Side-chain changes in a nanobody against a DUF600 domain-containing protein

The target, a DUF600 domain-containing protein or one domain of it: MTYEDLYRRIAQIVFSCGPKGARELIVKAELFADDEGGEYQFDYLDENGEPDWFEPDAQAIGDLTEALKDFQQYFVDNEMTEGKPVWNKCIVVINVPEESISIDVQYE

The starting nanobody (VHH): QLQLVESGGGLVQAGGSLRLSCTASGSTFLAGWFRQGPGKEREFVAYIIWFIGNTYYADSVKGRFTISRDNAKNTLYLQMNSLKSEDTAVYYCAARPPGRRPATVWGKGTRVTVSS

Modelled complex:
């Protein structure tokens, strides 16, 4: 699975959950090492720039967790961890009108 | 409980500059500025994702206003340049703390008057 395939997979899951009319979707994720899933904050900016939260259903959260753990493993498999433990926190930002995604992985 | 305190409002001539500050009592994830002019509804001005620094601006302020933050001081800023009479408003700081389903916290506002 390529880096592009992983990005597309994450994007499709988050886009499918986004509130109608959202301009930005913003996901803060922390993945647990014990396979207990992750801790998430799902926020969005509406068409007027006002922020609110949204809550994907359990299936979508499970699919997102699986996709993010595969993305985590991609870093390990491709020696992208710079000799450190792999990241477990990230921020996903989707610009809805431009159909673009960024994923900022964080070590602390 | 997260609290926000704005400062820096005042009277300024058109074409001038002003810098607003908003000090937070705790951690924030999303933070921004809104404003309400006389007889108008509150409107979005600018927003920042605290940790990564991504910014968003209303079209009416793009190129004139800059949002930023100082993590060490837990402070959000709005630098306002090339001010116009239509920028006259009460400016509100707003923030969403980290956590599941946070409520947006609002400051009390700081008044900006742009005279011609």
């Amino acid at each position: 699975m390529t880096y592009e395939d992983l990005y597309r997979r994450i994007a499709q899951i988050v886009f499918s959950c986004g509130p109608k009319g959202a301009r930005e979707l913003i996901v803060k994720a922390e993945l647990f090492a014990d396979d207990e899933g992750g801790e998430y904050q799902f926020d969005y900016l509406d068409e007027n720039g006002e922020p609110d939260w949204f809550e994907p259903d359990a299936q979508a959260i499970g699919d997102l967790t699986e996709a993010l753990k595969d993305f985590q493993q991609y870093f390990v498999d491709n020696e992208m961890t710079e000799g450190k433990p792999v990241w477990n926190k990230c921020i996903v930002v989707i610009n809805v009108p431009e159909e673009s995604i960024s994923i900022d992985v964080q070590y602390e | 409980q997260l609290q926000l305190v704005e400062s820096g409002g005042g009277l300024v001539q058109a074409g001038g500059s002003l810098r607003l500050s908003c000090t937070a009592s705790g951690s924030t994830f999303l933070a921004g500025w809104f404003r309400q002019g006389p007889g108008k509804e509150r409107e979005f001005v600018a927003y920042i994702i605290w940790f990564i620094g991504n910014t968003y601006y209303a079209d009416s302020v793009k190129g004139r206003f800059t949002i930023s933050r100082d993590n060490a001081k837990n402070t959000l800023y709005l630098q306002m340049n090339s001010l116009k009479s239509e920028d006259t408003a009460v400016y509100y700081c707003a923030a969403r703390p980290p956590g599941r389903r946070p409520a947006t916290v609002w400051g009390k506002g700081t008044r900006v008057t742009v005279s011609s």

The site lay mostly on the target's strands. It combined a hydrophobic patch (I26, L45, I91, V93) with K28, Q41, P51, W53 and many acidic residues, including E24, D43, D52, E55 and D104. Numbering runs sequentially along each chain and follows no antibody scheme. All structures and shifts in binding were computed, and none was checked by experiment. Each mutant was built from and compared with the incumbent, the best design up to that point.

The first change was F29→Y, at a binder residue nestled against target I26, K28, Q41 and I91. The mutant's predicted grip loosened. It could not be placed reliably on the target, so its contacts were unknown, but an added hydroxyl may be hard to accommodate in this partly hydrophobic spot.

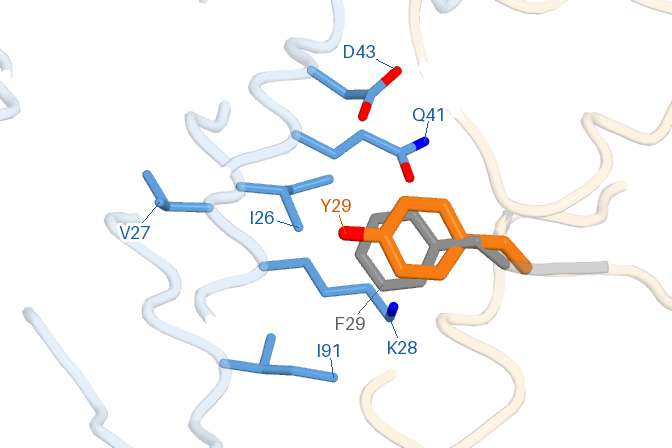
F29→Y, with the old side chain in gray, the new one in orange and target residues, including I26, K28, Q41 and I91, in blue. Throughout, dashed lines are the polar contacts of just the one model drawn; the text goes by what most predictions agree on, which may be fewer bonds.

F51→E replaced a binder ring that rested on target I91. Introducing it increased the predicted affinity. The glutamate still touched I91 and formed a salt bridge with target K28, while binder Y56 lost contact with target L45. Pairing with the lysine probably explained the gain, and this mutant became the incumbent.

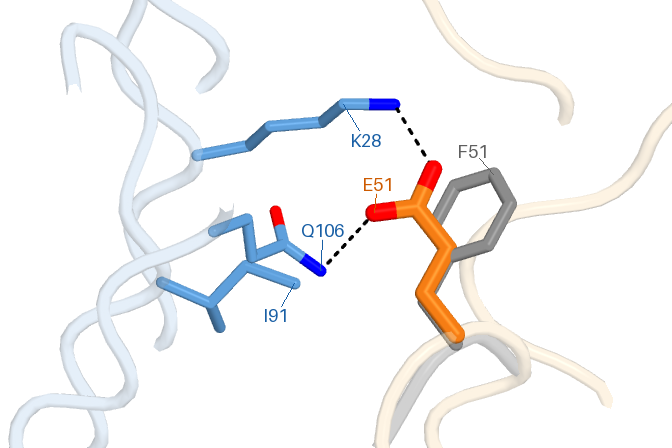
F51→E beside target K28, I91 and Q106.

N54→R and R96→P came together. Binder N54 only grazed target S102, whereas R96 formed a salt bridge with target D43 and lay against P51, D52 and W53. The pair made for a worse binder in the prediction, and no dependable pose emerged. Losing the arginine's contacts was a likely cause, though neither change was isolated.

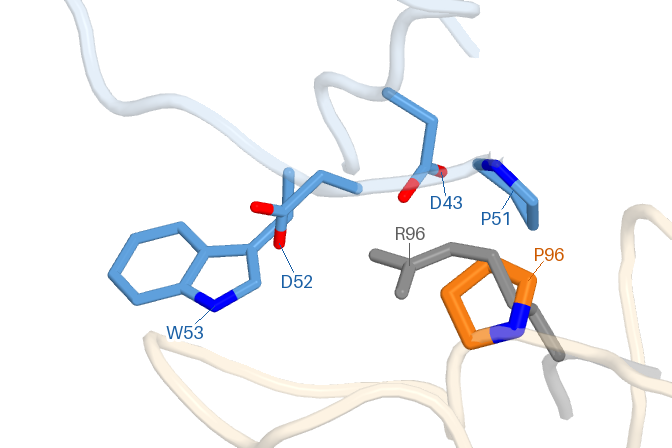
R96→P with target D43, P51, D52 and W53.

R100→S removed a binder arginine that was paired with target E55. The modelled grip stayed about the same. Serine merely brushed target Y40, but binder R96 gained a salt bridge with target D52, and binder T104 a hydrogen bond to the backbone of target P51. Either these compensated or the original pairing was worth little.

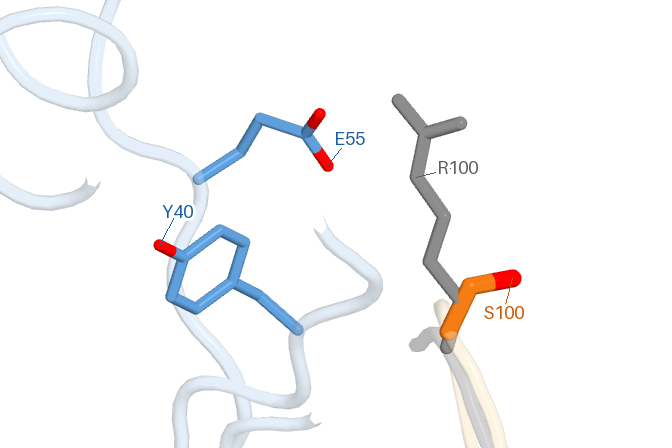
R100→S near target Y40 and E55.

I52→R altered a binder residue lying against target I91 and D104. The change decreased the computed affinity. Arginine touched target I91 and Q106 without pairing with D104, and the neighbouring contacts shifted, with binder I49 trading target I26 and V93 for I91. The long, charged side chain seemed to disturb the hydrophobic packing.

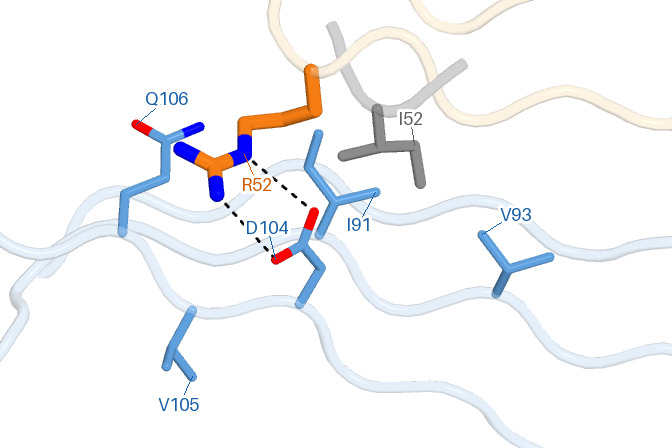
I52→R among target I91, V93, D104 and Q106.

The next mutant combined I52→R with G99→S, at a binder glycine with a backbone hydrogen bond to target Q41. This made for a far worse predicted binder, with no trustworthy placement. The drop exceeded that of I52→R alone, suggesting that serine added a cost, at least alongside the arginine.

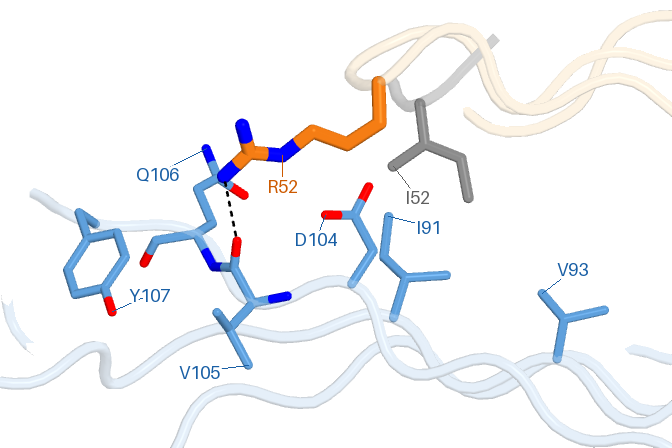
I52→R in the double mutant, with target I91, V93, D104, Q106 and Y107.

Y47→H was paired with G99→L. Binder Y47 had leaned on target L45 and P51, and G99 had its backbone bond to target Q41. The predicted grip neither tightened nor loosened appreciably. Histidine kept L45 and hydrogen-bonded to target E24, while leucine preserved the backbone bond, which evidently did not require glycine.

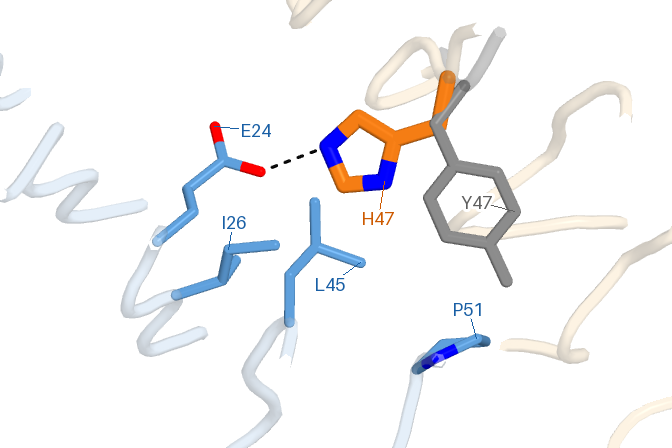
Y47→H with target E24, I26, L45 and P51.

P97→N changed another binder residue with a backbone hydrogen bond to target Q41. Introducing it sharply decreased the expected affinity, and the complex could not be modelled with confidence. Proline restricts the backbone, so its ring may have held this loop in a shape that fitted the target.

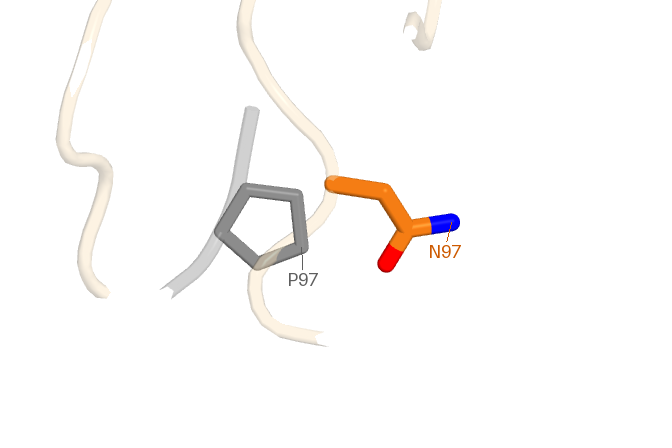
P97→N, with no target residue near enough to be drawn.

P98→S replaced the adjacent binder proline, which only skimmed target K28 and Q41. The prediction was an essentially unchanged binder. Serine gained a hydrogen bond to K28, perhaps worth no more than the bonds to water that it replaced.

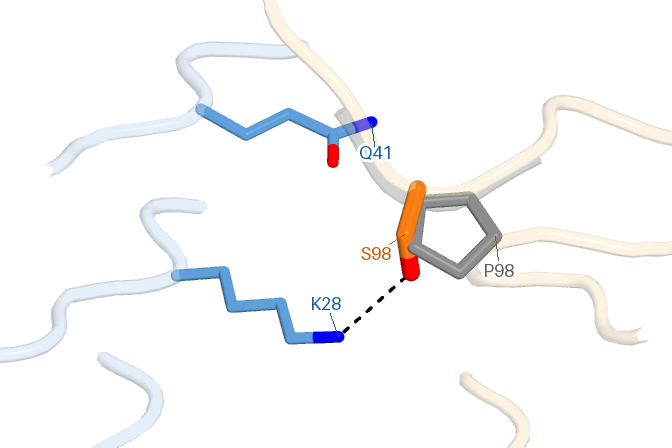
P98→S beside target K28 and Q41.

Y56→I and R100→E changed a binder tyrosine in marginal contact with target E24 and the arginine paired with target E55. The computed grip held about steady. Isoleucine settled against E24, while glutamate put a like charge near E55. The effects may have cancelled, or position 100 may have mattered little, as the serine mutant had suggested.

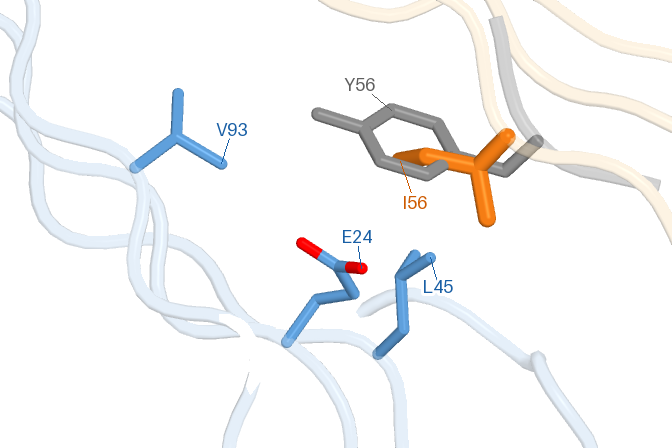
Y56→I with target E24, L45 and V93.

I52→L came with R96→T. Binder I52 touched target I91 and D104, and R96 spanned target D43, P51, D52 and W53. Together the changes decreased the predicted affinity. Leucine kept the same partners, but threonine lost the salt bridge and scarcely reached the target, making position 96 the likelier source of the loss.

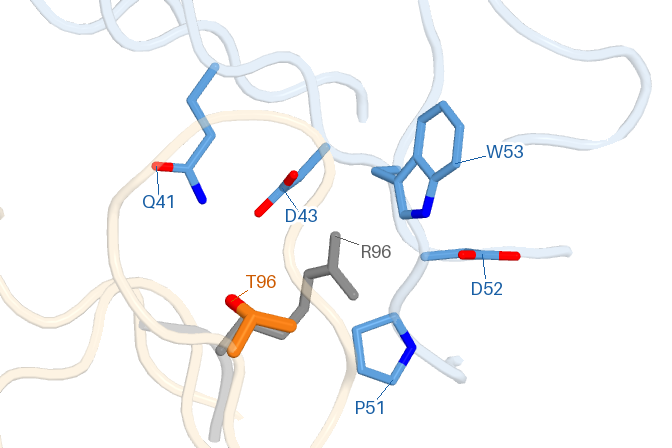
R96→T with target Q41, D43, P51, D52 and W53.

P102→S replaced a binder proline that sat against target Q41. It made for a far better binder in the prediction. Serine hydrogen-bonded to Q41, binder T104 bonded to the backbone of target P51, and binder I49 took over from F29 in touching target I91. Removing the ring may have let the loop settle more favorably, quite apart from serine's own bond. This mutant, carrying F51→E and P102→S, became the incumbent.

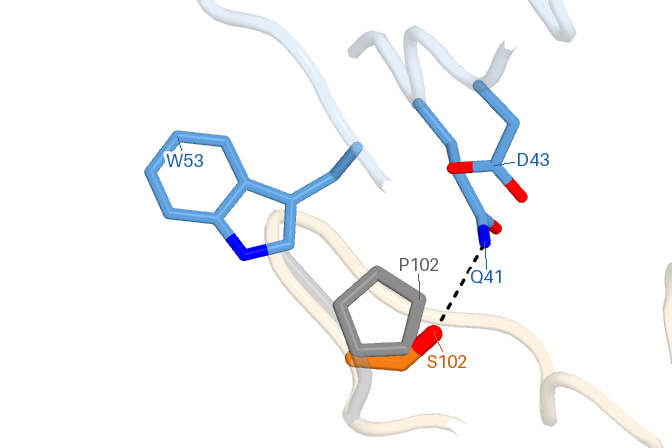
P102→S near target Q41, D43 and W53.

G99→N added a side chain where the binder's backbone bonded to target Q41. The modelled grip hardly moved. Asparagine made only glancing contact with Q41 and binder S102 lost its bond to that residue, while binder R101 gained a backbone hydrogen bond with target W53, possibly in compensation.

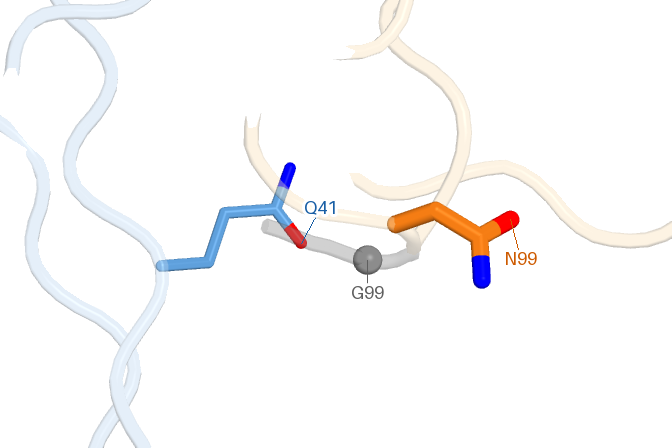
G99→N beside target Q41.

G99→Q put a longer amide at the same binder position and left the predicted affinity about where it was. The backbone bond to target Q41 survived, but the bond from binder S102 again disappeared. That bond alone was therefore unlikely to explain the benefit of P102→S.

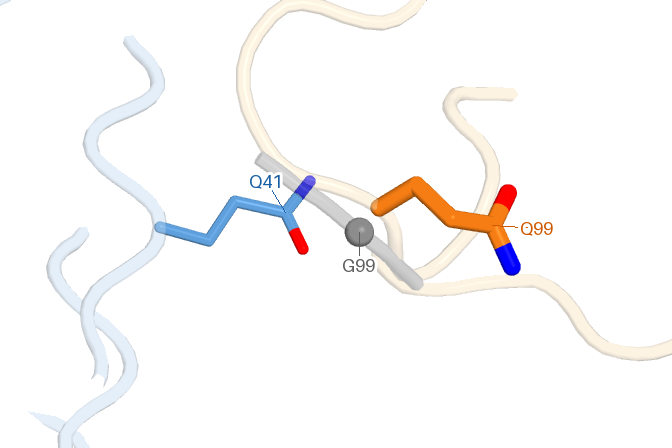
G99→Q beside target Q41.

I49→M changed a binder residue seated on target I26, I91 and V93. The computed result was a far worse binder. Methionine retained I26 and V93 but lost I91. So small a difference did not fully explain the drop, though a compact, branched side chain may fit this surface better than a long, flexible one.

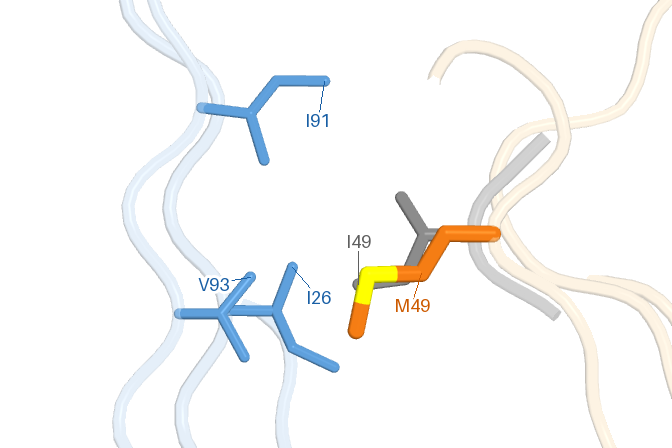
I49→M against target I26, I91 and V93.

I52→N and P98→N were made together, where binder I52 lay on target I91 and D104 and binder P98 lightly touched target K28 and Q41. The predicted grip tightened. N52 kept I91 and hydrogen-bonded to D104, and N98 hydrogen-bonded to K28. Binder I49, E51 and S102 lost their respective contacts with target V93, I91 and Q41, the last a hydrogen bond. Giving the charged target residues polar partners plausibly outweighed those losses, though neither change could be credited alone. Both were carried into the new incumbent.

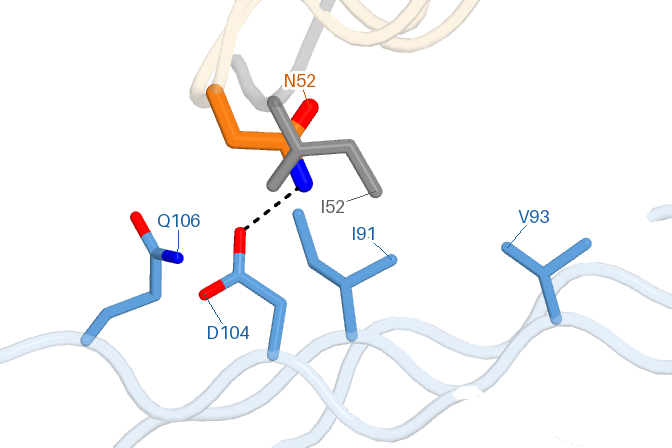
I52→N with target I91, V93, D104 and Q106.

R96→K kept the positive charge of the binder residue that paired with target D43 and lay along P51, D52 and W53. Introducing it decreased the expected affinity. Lysine preserved the salt bridge but no longer touched W53, suggesting that arginine's reach and flat guanidinium group mattered as well as its charge.

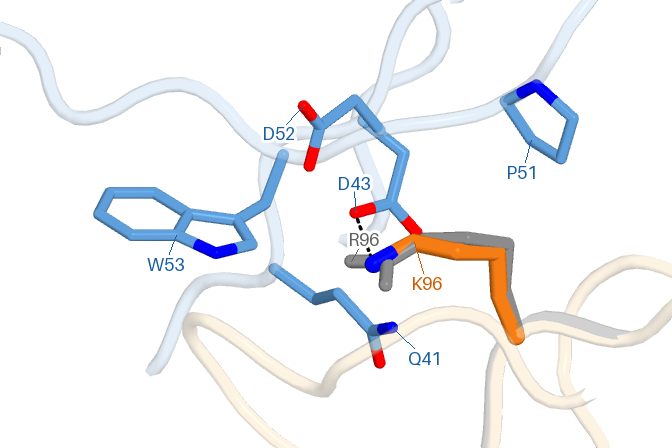
R96→K with target Q41, D43, P51, D52 and W53.

I49→W enlarged a binder residue that now rested on target I91. It made for a far worse predicted binder. Tryptophan touched target I26 instead, while binder L30 lost target I26 and D43, and binder Y47 lost its packing against target E24. The bulky ring probably pushed its neighbours off the surface.

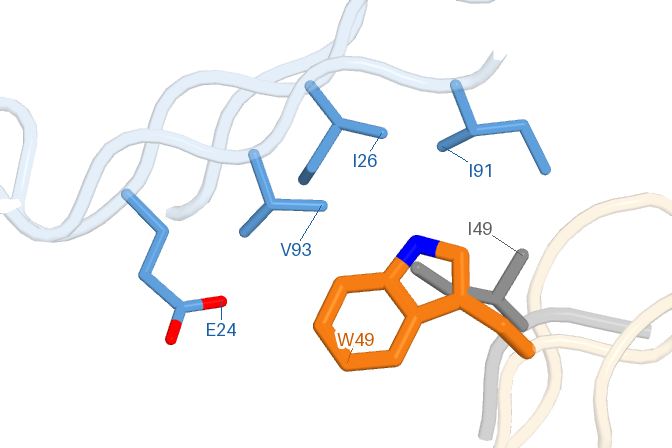
I49→W among target E24, I26, I91 and V93.

R96→S and G99→T changed the binder arginine spanning target D43, P51, D52 and W53 and the glycine bonded to target Q41. The modelled grip loosened greatly. Serine offered only a hydrogen bond to D43, while threonine kept the backbone bond. The arginine's loss was the likelier cause, consistent with the other changes at 96, although a cost from threonine could not be excluded.

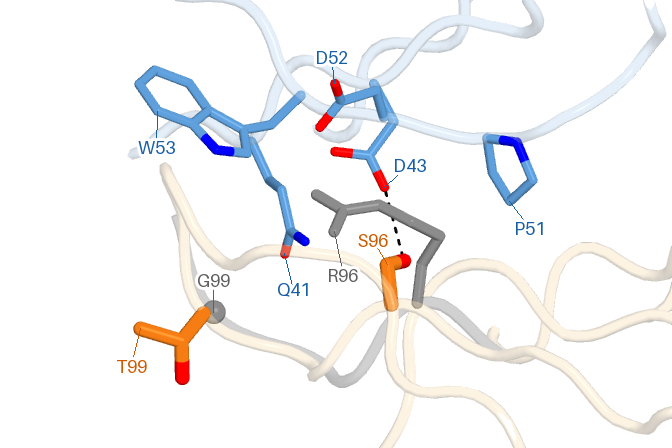
R96→S and G99→T with target Q41, D43, P51, D52 and W53.

The best design overall carried F51→E, I52→N, P98→N and P102→S. It was predicted to bind far better than the start, and its interface was modelled with confidence.

Its sequence: QLQLVESGGGLVQAGGSLRLSCTASGSTFLAGWFRQGPGKEREFVAYIIWENGNTYYADSVKGRFTISRDNAKNTLYLQMNSLKSEDTAVYYCAARPNGRRSATVWGKGTRVTVSS

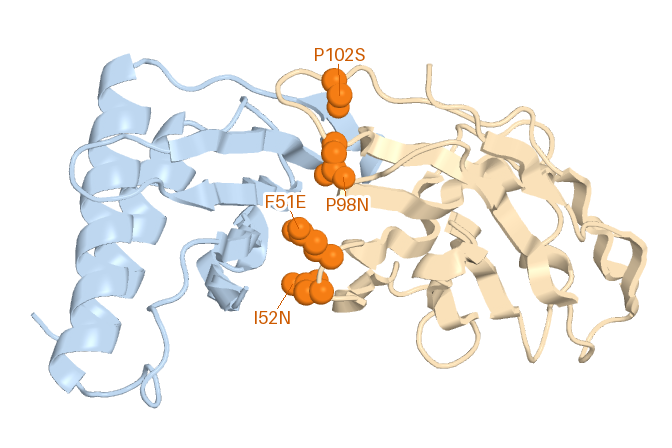
The whole final complex, with the target in pale blue, the binder in pale orange and the side chains that differ from the start as orange spheres.

The predictions favor a binder that covers the target's hydrophobic patch with closely fitting side chains, phenylalanine at 29 and isoleucine at 49. They also favor arginine at binder position 96, pairing with target D43 and reaching W53, with proline beside it at 97 and serine in place of proline at 102. Near target D104 and K28 they favor asparagines at binder positions 52 and 98, which were tested only as a pair. Glutamate is preferred to phenylalanine at binder position 51, although its salt bridge with target K28 was absent from the final model.

Binder positions 47, 56 and 100 appeared more tolerant, as did 99 in most mutants, though some of that evidence came from paired changes. The predictions argue against tyrosine at 29, methionine or tryptophan at 49, arginine at 52, asparagine at 97 and every replacement tried for R96, even lysine.